Researcher: The target is a bacterial DinB family protein, or possibly one domain of it, and the binder is a 75-residue minibinder.

Target sequence: MDTLLKKSVWQQFGAAIDTLDDALTLCPDHLWTVTMWEDPDDPRYGQFWYIAYHALSWTDLFLTSTYEDFQPPAPFMRGKFPEQPYTKAQIKTYLDHCRGLAQSIIENLTDEKAYEVRKFEWMEPTYLELQLYSMRHLQEHAAQMNLVLGHHGVTGQDWIAKAREKNGLIPPHFQTES

Starting binder: MNLNDPQVAAALERMTDEVYERLFGEDADSDSEAEFNFLVADYYGLDPDEDIDPDAYSDEEKRRIVRIRVKEMQF

Structure prediction before any mutation:
């Protein structure tokens, strides 16, 4: 894979993840279970916490697995609602996990893997196209979350143009000239 | 995935139909009955050891429970 192509895909994919992360940070506790829309089958499908989990679980699946083999990491359960909403801390830990996977996989993407076809009931994209599809899905749900937050008077939403650089575990004041 | 995409919505309906036919169609067996009992008990928080009467649930409710299971696995 061309280095510019891998970097460009990571910069935009990571920007979508970071947009979702900011929405999680901005969400006050009383809005964690807020209804974003009415679902005809179960009200939880339209709730803020579930949409966040849904976006991340599909990101994980699209990066790492086939539909048939995917299992999310504990404490998440595929095919069953939890007794209580997943917590913000659990969702942020999952987001960090997905972010690390996405960066590692995309920055090291080979031509062989990029051309692999992935099969779903509604599409059969190449792996590369699937990751482009996936970041659009992430950004769409992050935008829905930010819209609902804005409707409830929550401010501070920023446009994230590129994946953020992390300074790792070293605080800025330990760096030269801090 | 986005359920507003007509292709995704159609896939959900096809997959729901496939599971529904497996559970309640001509070839349904004791394993199919046990699977439905588990789905109902799991969804409503009932005792999985109780006998679930499938005739106490309308076809619409059975289909809804099946669709919820499919959505949890894919959507």
């Amino acid at each position: 894979m061309d280095t510019l192509l891998k970097k460009s895909v990571w910069q935009q994919f990571g920007a979508a993840i970071d947009t979702l992360d900011d929405a999680l940070t901005l969400c006050p506790d009383h809005l964690w279970t807020v209804t974003m829309w009415e679902d005809p089958d179960d009200p939880r499908y339209g709730q803020f916490w579930y949409i966040a989990y849904h976006a991340l679980s599909w990101t994980d699946l699209f990066l790492t697995s086939t539909y048939e083999d995917f299992q999310p990491p504990a404490p998440f359960m595929r095919g069953k609602f939890p007794e209580q909403p997943y917590t913000k801390a659990q969702i942020k830990t999952y987001l960090d996990h997905c972010r690390g996977l996405a960066q590692s996989i995309i920055e090291n993407l080979t031509d062989e893997k990029a051309y692999e076809v992935r099969k779903f009931e509604w599409m059969e994209p190449t792996y590369l196209e699937l990751q482009l599809y996936s970041m659009r899905h992430l950004q769409e749900h992050a935008a829905q979350m930010n819209l609902v937050l804005g409707h409830h008077g929550v401010t501070g939403q920023d446009w994230i143009a590129k994946a953020r650089e992390k300074n790792g575990l070293i605080p800025p004041h330990f760096q030269t000239e801090s | 995935m986005n359920l507003n995409d007509p292709q995704v919505a159609a896939a959900l309906e096809r997959m729901t139909d496939e599971v529904y036919e497996r559970l309640f169609g001509e070839d349904a067996d004791s394993d199919s009955e046990a699977e439905f009992n588990f789905l109902v008990a799991d969804y409503y928080g009932l005792d999985p050891d109780e006998d679930i009467d499938p005739d106490a649930y309308s076809d619409e409710e059975k289909r809804r429970i099946v669709r919820i299971r499919v959505k949890e696995m894919q959507f």

What does the site look like?

Modeller: It mixes aromatic target residues, such as Tyr45, Trp58, Phe81 and Trp122, with charged loop residues, such as Asp41, Lys80 and Glu121. The binder meets them with its three helices and both chain ends. Every structure here, and every gain, loss or tie, is a computed estimate rather than a measurement.

Researcher: With the starting binder as the baseline, what does the mutation p.Met15Trp do?

Modeller: Met15, in helix 1, rests against target Glu121. The mutant underperforms the baseline in silico and is dropped. It has no reliable predicted placement, so I can only suggest that tryptophan is too bulky here.

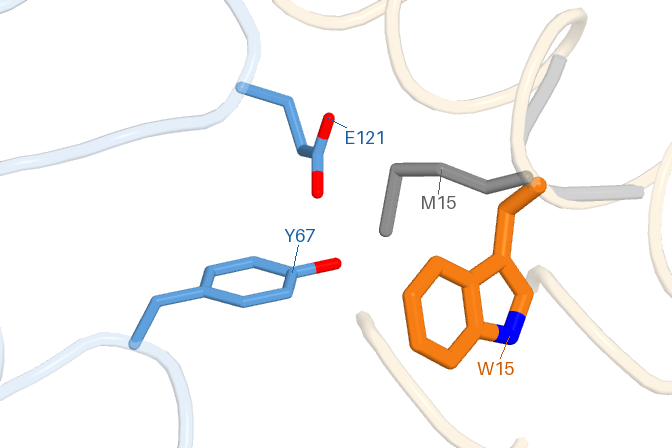
Binder p.Met15Trp near target Tyr67 and Glu121, with the old side chain gray, the new one orange and target residues blue. Dashes in these pictures mark polar contacts in a single prediction; a bond that most other predictions lack is treated as absent in the text.

Researcher: What about p.Met15Glu, p.Tyr43Lys, p.Arg64Tyr and p.Arg67Glu together?

Modeller: Besides Met15's contact, Tyr43 in helix 2 meets target Asp42 and Phe81, while both arginines, in helix 3, engage target Asp41. This combination underperforms badly in silico, with no dependable pose. Placing glutamates beside target acids plausibly causes repulsion, though no mutation is isolated.

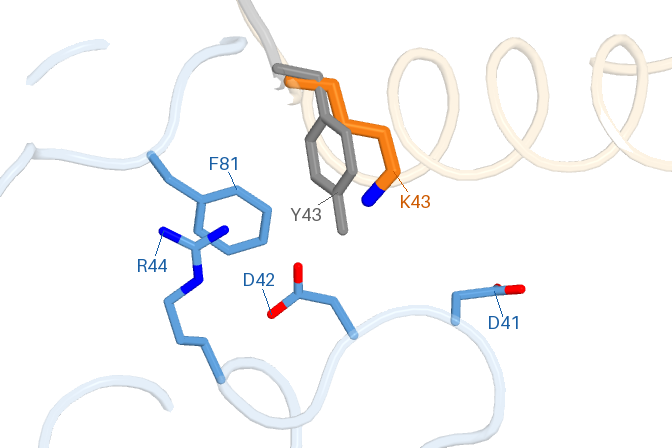
Binder p.Tyr43Lys, overlaid on the earlier pose, with target Asp41, Asp42, Arg44 and Phe81.

Researcher: And p.Ile68Glu alone?

Modeller: Ile68, in helix 3, lies against target Asp41 and Tyr45, and its backbone hydrogen-bonds to that tyrosine. In silico, the mutant underperforms by a wide margin. Its placement is uncertain, but trading a nonpolar contact for a negative charge beside Asp41 is a likely cause.

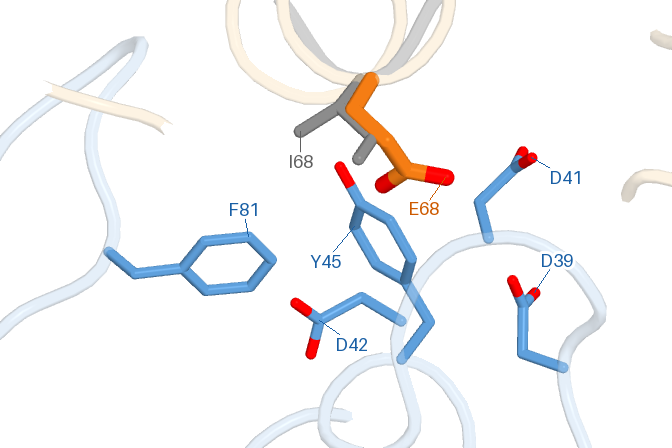
Binder p.Ile68Glu, overlaid on the earlier pose, with target Asp39, Asp41, Asp42, Tyr45 and Phe81.

Researcher: How does p.Gln7Arg fare?

Modeller: Gln7, in helix 1, only grazes target Trp122. The mutant roughly ties in silico, so the baseline stays. Arginine makes the same glancing contact, apparently adding nothing useful.

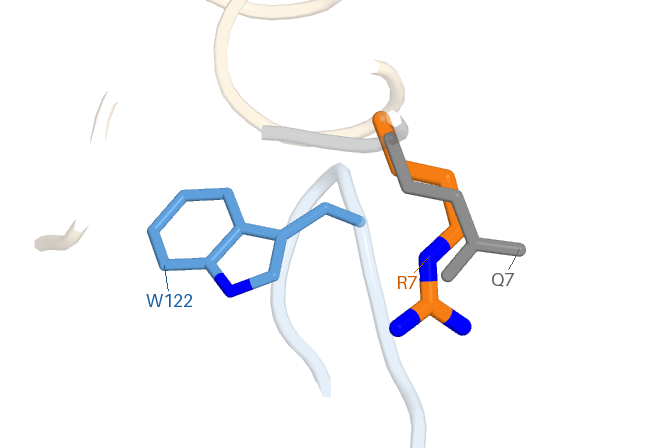
Binder p.Gln7Arg beside target Trp122.

Researcher: What happens with p.Glu72Leu?

Modeller: Glu72, in helix 3, hydrogen-bonds to target Tyr45 and Tyr50 and touches Gly79 and Phe81. The mutant strongly outperforms in silico and becomes the baseline. Leucine nestles among target Tyr45, Tyr50, Gly79, Lys80 and Phe81, forming a backbone-to-backbone hydrogen bond with Gly79. Binder Met1 gains contact with target Phe62, Tyr133 and His137, while binder Ile68 loses its backbone bond. This aromatic pocket probably prefers leucine because burying a carboxylate costs more than its hydrogen bonds repay.

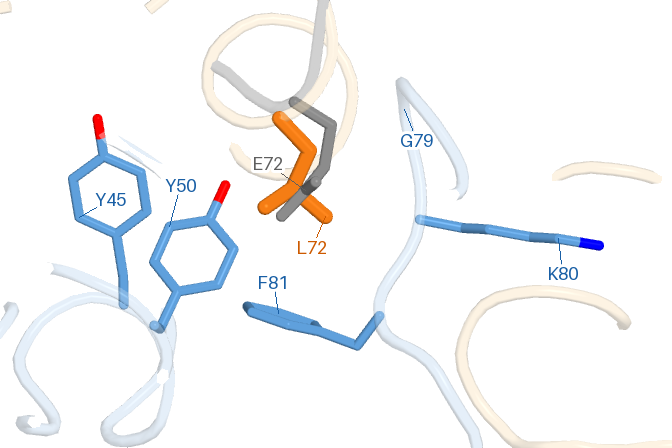
Binder p.Glu72Leu among target Tyr45, Tyr50, Gly79, Lys80 and Phe81.

Researcher: Suppose we combine p.Val8Ile, p.Asp42Leu, p.Arg64Asn and p.Leu72Ala?

Modeller: Binder Val8 touches target Trp122, binder Asp42 forms a salt bridge with target Lys80, Arg64 bonds to the backbone of target Asp41, and Leu72 fills its pocket. The set underperforms heavily in silico and cannot be placed reliably. Alanine probably leaves the pocket underfilled, though lost polar contacts could also matter.

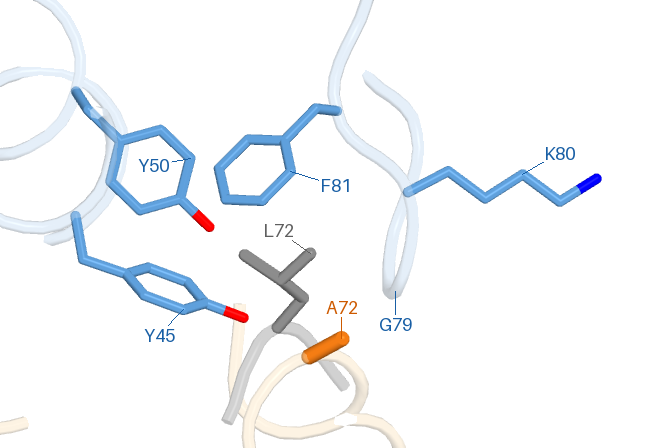
Binder p.Leu72Ala among target Tyr45, Tyr50 and Phe81.

Researcher: What of p.Gln7Glu, p.Ala11Met, p.Arg14Lys and p.Leu72Glu?

Modeller: In helix 1, Gln7 skims target Trp122, Ala11 meets target Glu121 and Trp122, and Arg14 holds Glu121 through a salt bridge and a bond to its backbone. Leu72 occupies the pocket. In silico this mutant greatly underperforms, yielding no trustworthy pose. Restoring glutamate presumably surrenders the earlier gain, but the starting binder tolerates it, so the helix 1 mutations probably contribute.

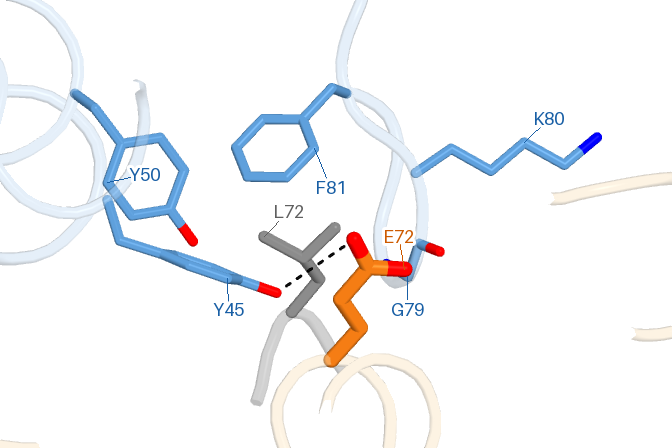
Binder p.Leu72Glu among target Tyr45, Tyr50 and Phe81.

Researcher: And p.Met1Lys, p.Met15Leu, p.Leu72Lys and p.Phe75Tyr?

Modeller: Met1 sits among target Trp58, Phe62, Trp122, Tyr133 and His137, and Leu72 in its own pocket. Met15 touches target Tyr67 and Glu121. The terminal Phe75 leans on target Trp122, its backbone bonding to Tyr45, His54 and Trp58. The mutant underperforms severely in silico, with no clear placement. Putting lysines into aromatic hollows is the likeliest problem, although the mutations cannot be separated.

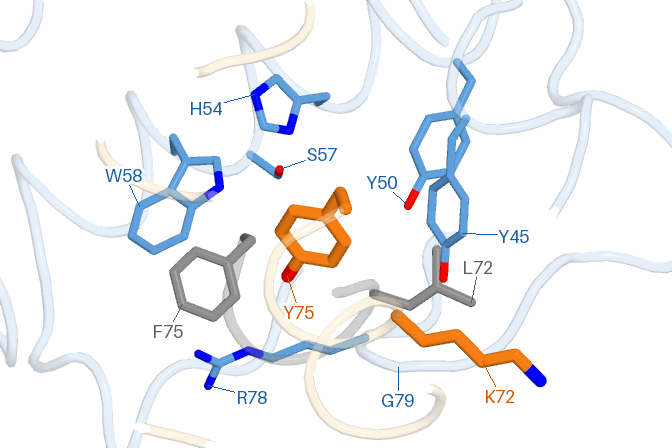
Binder p.Leu72Lys and p.Phe75Tyr with target Tyr45, Tyr50, His54 and Trp58.

Researcher: How about p.Tyr43Leu, p.Arg69Ile, p.Gln74Ile and p.Phe75Ile?

Modeller: Tyr43 hydrogen-bonds to target Asp42, Arg69 to the backbone of target Gly79, and Gln74 to target Tyr67, while Phe75 meets target Trp122. This one underperforms in silico. Leu43 hardly reaches target Phe81 and Ile69 has no lasting contact. Ile74 bonds through its backbone to target Trp58, and Ile75 lies against target Tyr45 and His54. Binder Leu72 loses its Tyr50 contact and Gly79 bond, suggesting that its fit depends on its neighbours.

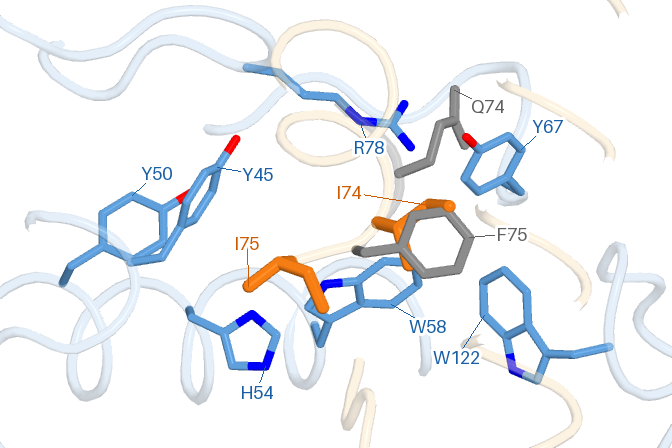
Binder p.Phe75Ile and p.Gln74Ile with target Tyr45, His54, Trp58, Tyr67 and Trp122.

Researcher: What comes of p.Met15Lys, p.Asp42Arg, p.Gln74Tyr and p.Phe75Tyr?

Modeller: Met15 and Gln74 both touch target Tyr67, binder Asp42 pairs with target Lys80, and Phe75 contacts target Trp122. The mutant markedly underperforms in silico. The binder shifts, bringing Tyr74 to target Tyr45 and Tyr75 to target Gly79. Lys15 makes only faint contact, Arg42 has no steady partner, and binder Asn2 and Arg14 lose hydrogen bonds. Reversing the charge opposite Lys80 may help displace it.

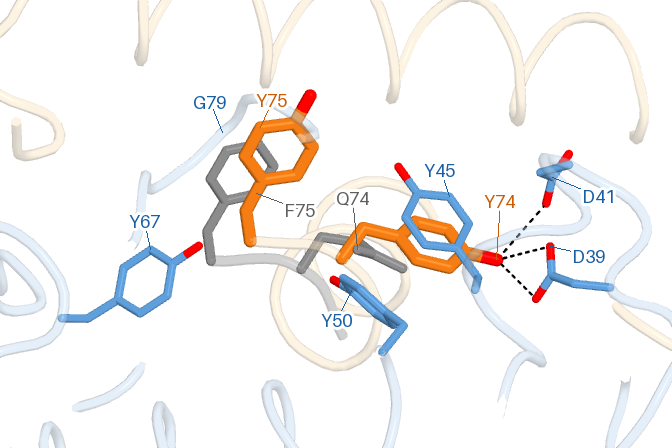
Binder p.Phe75Tyr and p.Gln74Tyr, with the old binder overlaid on the new pose, near target Tyr45, Tyr67 and Gly79.

Researcher: And p.Gln74Tyr by itself?

Modeller: Gln74, at the end of helix 3, touches and hydrogen-bonds to target Tyr67. In silico the mutant outperforms the baseline and replaces it. Tyr74 lies against Tyr67 and bonds to it through the binder backbone. Binder Ile68 gains contact with target Tyr45 and Phe81, while Phe75 loses its bond to target Trp58. Better seating of helix 3 may explain the gain, and the previous mutant's loss probably involves its other mutations.

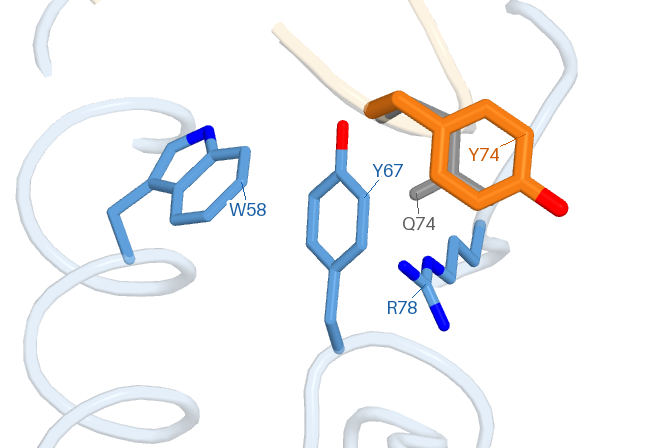
Binder p.Gln74Tyr with target Trp58, Tyr67 and Arg78.

Researcher: What does p.Gln7Arg do on this baseline?

Modeller: Gln7 still just brushes target Trp122. The result is about level in silico, and the mutation is not kept. Arginine stays peripheral. Binder Ile68 loses its newly gained contacts without evident cost, which weakens them as an explanation for the preceding gain.

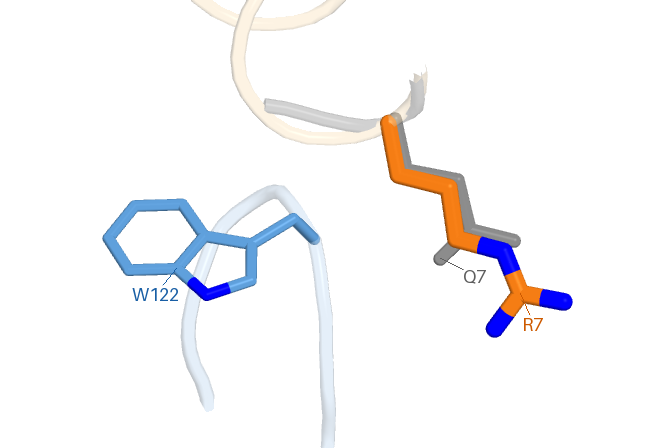
Binder p.Gln7Arg next to target Trp122.

Researcher: What about p.Asn37Arg, p.Gly45His, p.Ile65Leu and p.Tyr74Asp?

Modeller: Asn37 in helix 2, Gly45 in the following loop and Ile65 in helix 3 have no persistent target contact, whereas Tyr74 meets target Tyr67. The mutant outperforms in silico, and all four mutations enter the baseline. Binder His45 hydrogen-bonds to the backbone of target Phe81 and touches Pro82 and Glu83. Asp74 keeps the Tyr67 contacts and adds a salt bridge to target Arg78, while Arg37 and Leu65 remain unengaged. Either the extended loop contact or the charge pair could be responsible.

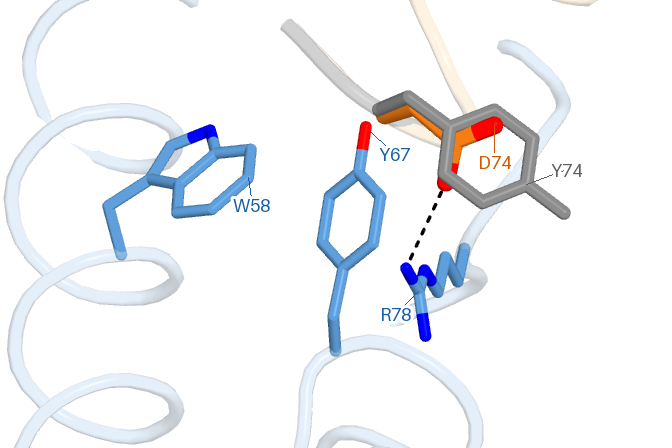
Binder p.Tyr74Asp with target Trp58, Tyr67 and Arg78.

Researcher: How do p.Gln7Lys, p.Ala11Gly, p.Arg14Ala and p.Arg64Leu fare?

Modeller: The helix 1 residues face target Glu121 and Trp122, and Arg64 bonds to the backbone of target Asp41. In silico, the combination underperforms sharply. All three helix 1 positions disengage, and Leu64 touches Asp41 without the bond. Binder Leu3 picks up target Tyr45, but Met1 loses target Phe62, Tyr133 and His137. Glycine may loosen the helix, and alanine cannot replace arginine's salt bridge.

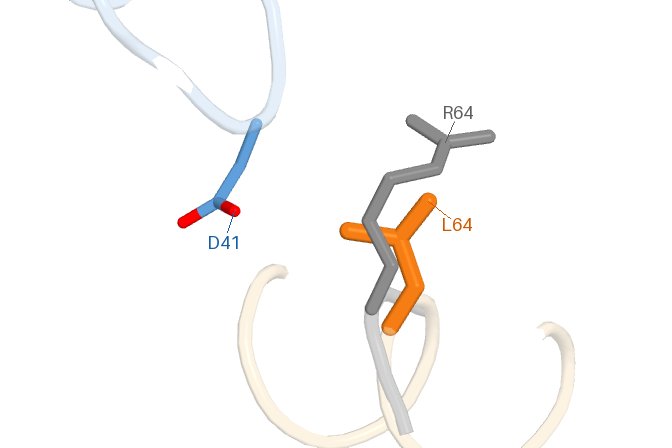
Binder p.Arg64Leu beside target Asp41.

Researcher: And p.Gln7Asn, p.Ala11Glu, p.His45Ser and p.Met73Glu?

Modeller: Gln7 grazes target Trp122, Ala11 meets it and Glu121, His45 lies along target Phe81 to Glu83, and Met73 contacts target Arg78 and Gly79. The mutant underperforms the baseline in silico. Asn7 and Glu73 keep the old contacts, but Ser45 retains only Glu83. Glu11 puts a like charge near Glu121, and binder Arg14 loses its hold there. Repulsion and the reduced loop contact are both plausible causes.

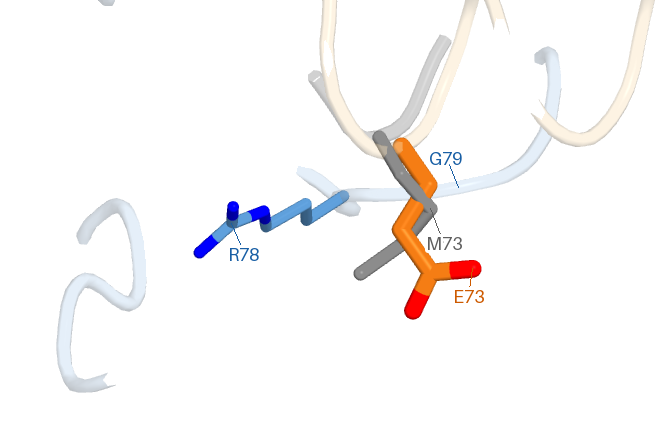
Binder p.Met73Glu with target Arg78 and Gly79.

Researcher: What happens with p.Met15Gly, p.Tyr43Ala, p.Lys71Glu and p.Leu72Phe?

Modeller: Met15 touches target Tyr67 and Glu121, Tyr43 meets target Asp42 and Phe81, Lys71 pairs with target Asp39 and Asp41, and Leu72 fills the pocket. By a large margin, this mutant underperforms in silico, and no credible pose emerges. Glu71 may repel the acids, phenylalanine may crowd the pocket, and the smaller residues remove contact surface.

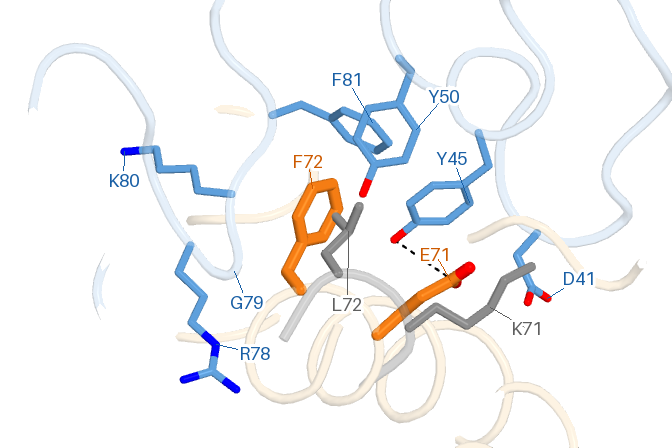
Binder p.Leu72Phe and p.Lys71Glu with target Asp41, Tyr45, Tyr50 and Phe81.

Researcher: And p.Asp74Tyr?

Modeller: Asp74 contacts target Tyr67 and pairs with target Arg78. The two designs perform about equally in silico, so aspartate stays. Tyrosine preserves the Tyr67 contacts without the salt bridge, which therefore seems dispensable. That points to binder His45 as the source of the earlier gain, although it is never separated from Arg37 and Leu65 by a single mutation.

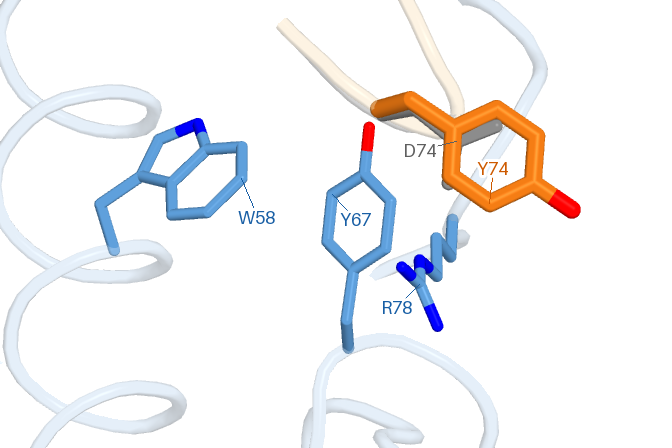
Binder p.Asp74Tyr with target Trp58, Tyr67 and Arg78.

Researcher: Which design comes out best?

Modeller: The one carrying p.Asn37Arg, p.Gly45His, p.Ile65Leu, p.Glu72Leu and p.Gln74Asp. It far outperforms the start in silico, and its interface is predicted with confidence.

Its sequence is: MNLNDPQVAAALERMTDEVYERLFGEDADSDSEAEFRFLVADYYHLDPDEDIDPDAYSDEEKRRLVRIRVKLMDF

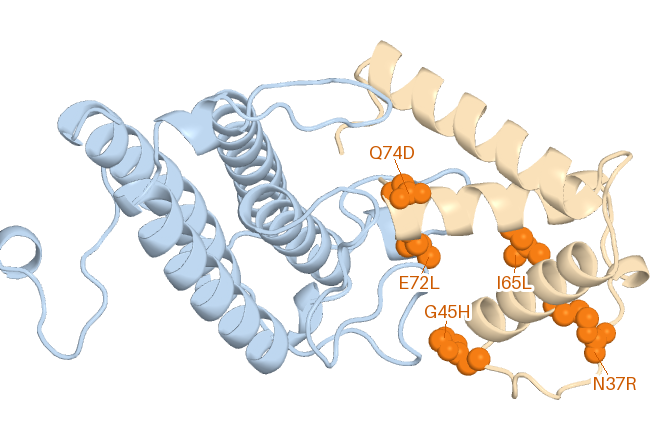
The whole final complex, with the target pale blue, the binder pale orange and side chains that differ from the start as orange spheres.

Researcher: So what does this target want from a binder?

Modeller: Most clearly, the predictions favor leucine at binder position 72, among target Tyr45, Tyr50 and Phe81. Glutamate does much worse there, as do alanine, lysine and phenylalanine, though those three appear only alongside other mutations. At binder position 74, tyrosine and aspartate serve about equally against target Tyr67, and histidine at 45 probably helps by reaching the target loop around Pro82.

On evidence mostly from combined mutations, the predictions also favor keeping the binder's nonpolar Met1 and Phe75 against target aromatics, Tyr43 beside target Phe81, and a small Ala11 by target Trp122. They favor complementary charges too: binder Arg14 facing target Glu121, binder Asp42 facing target Lys80, and binder Arg64, Arg67 and Lys71 facing the acidic target loop around Asp41.

They disfavor acids facing target acids, especially at binder position 68, along with charges in the aromatic pockets and tryptophan at position 15. A new salt bridge alone is no assurance of stronger predicted binding.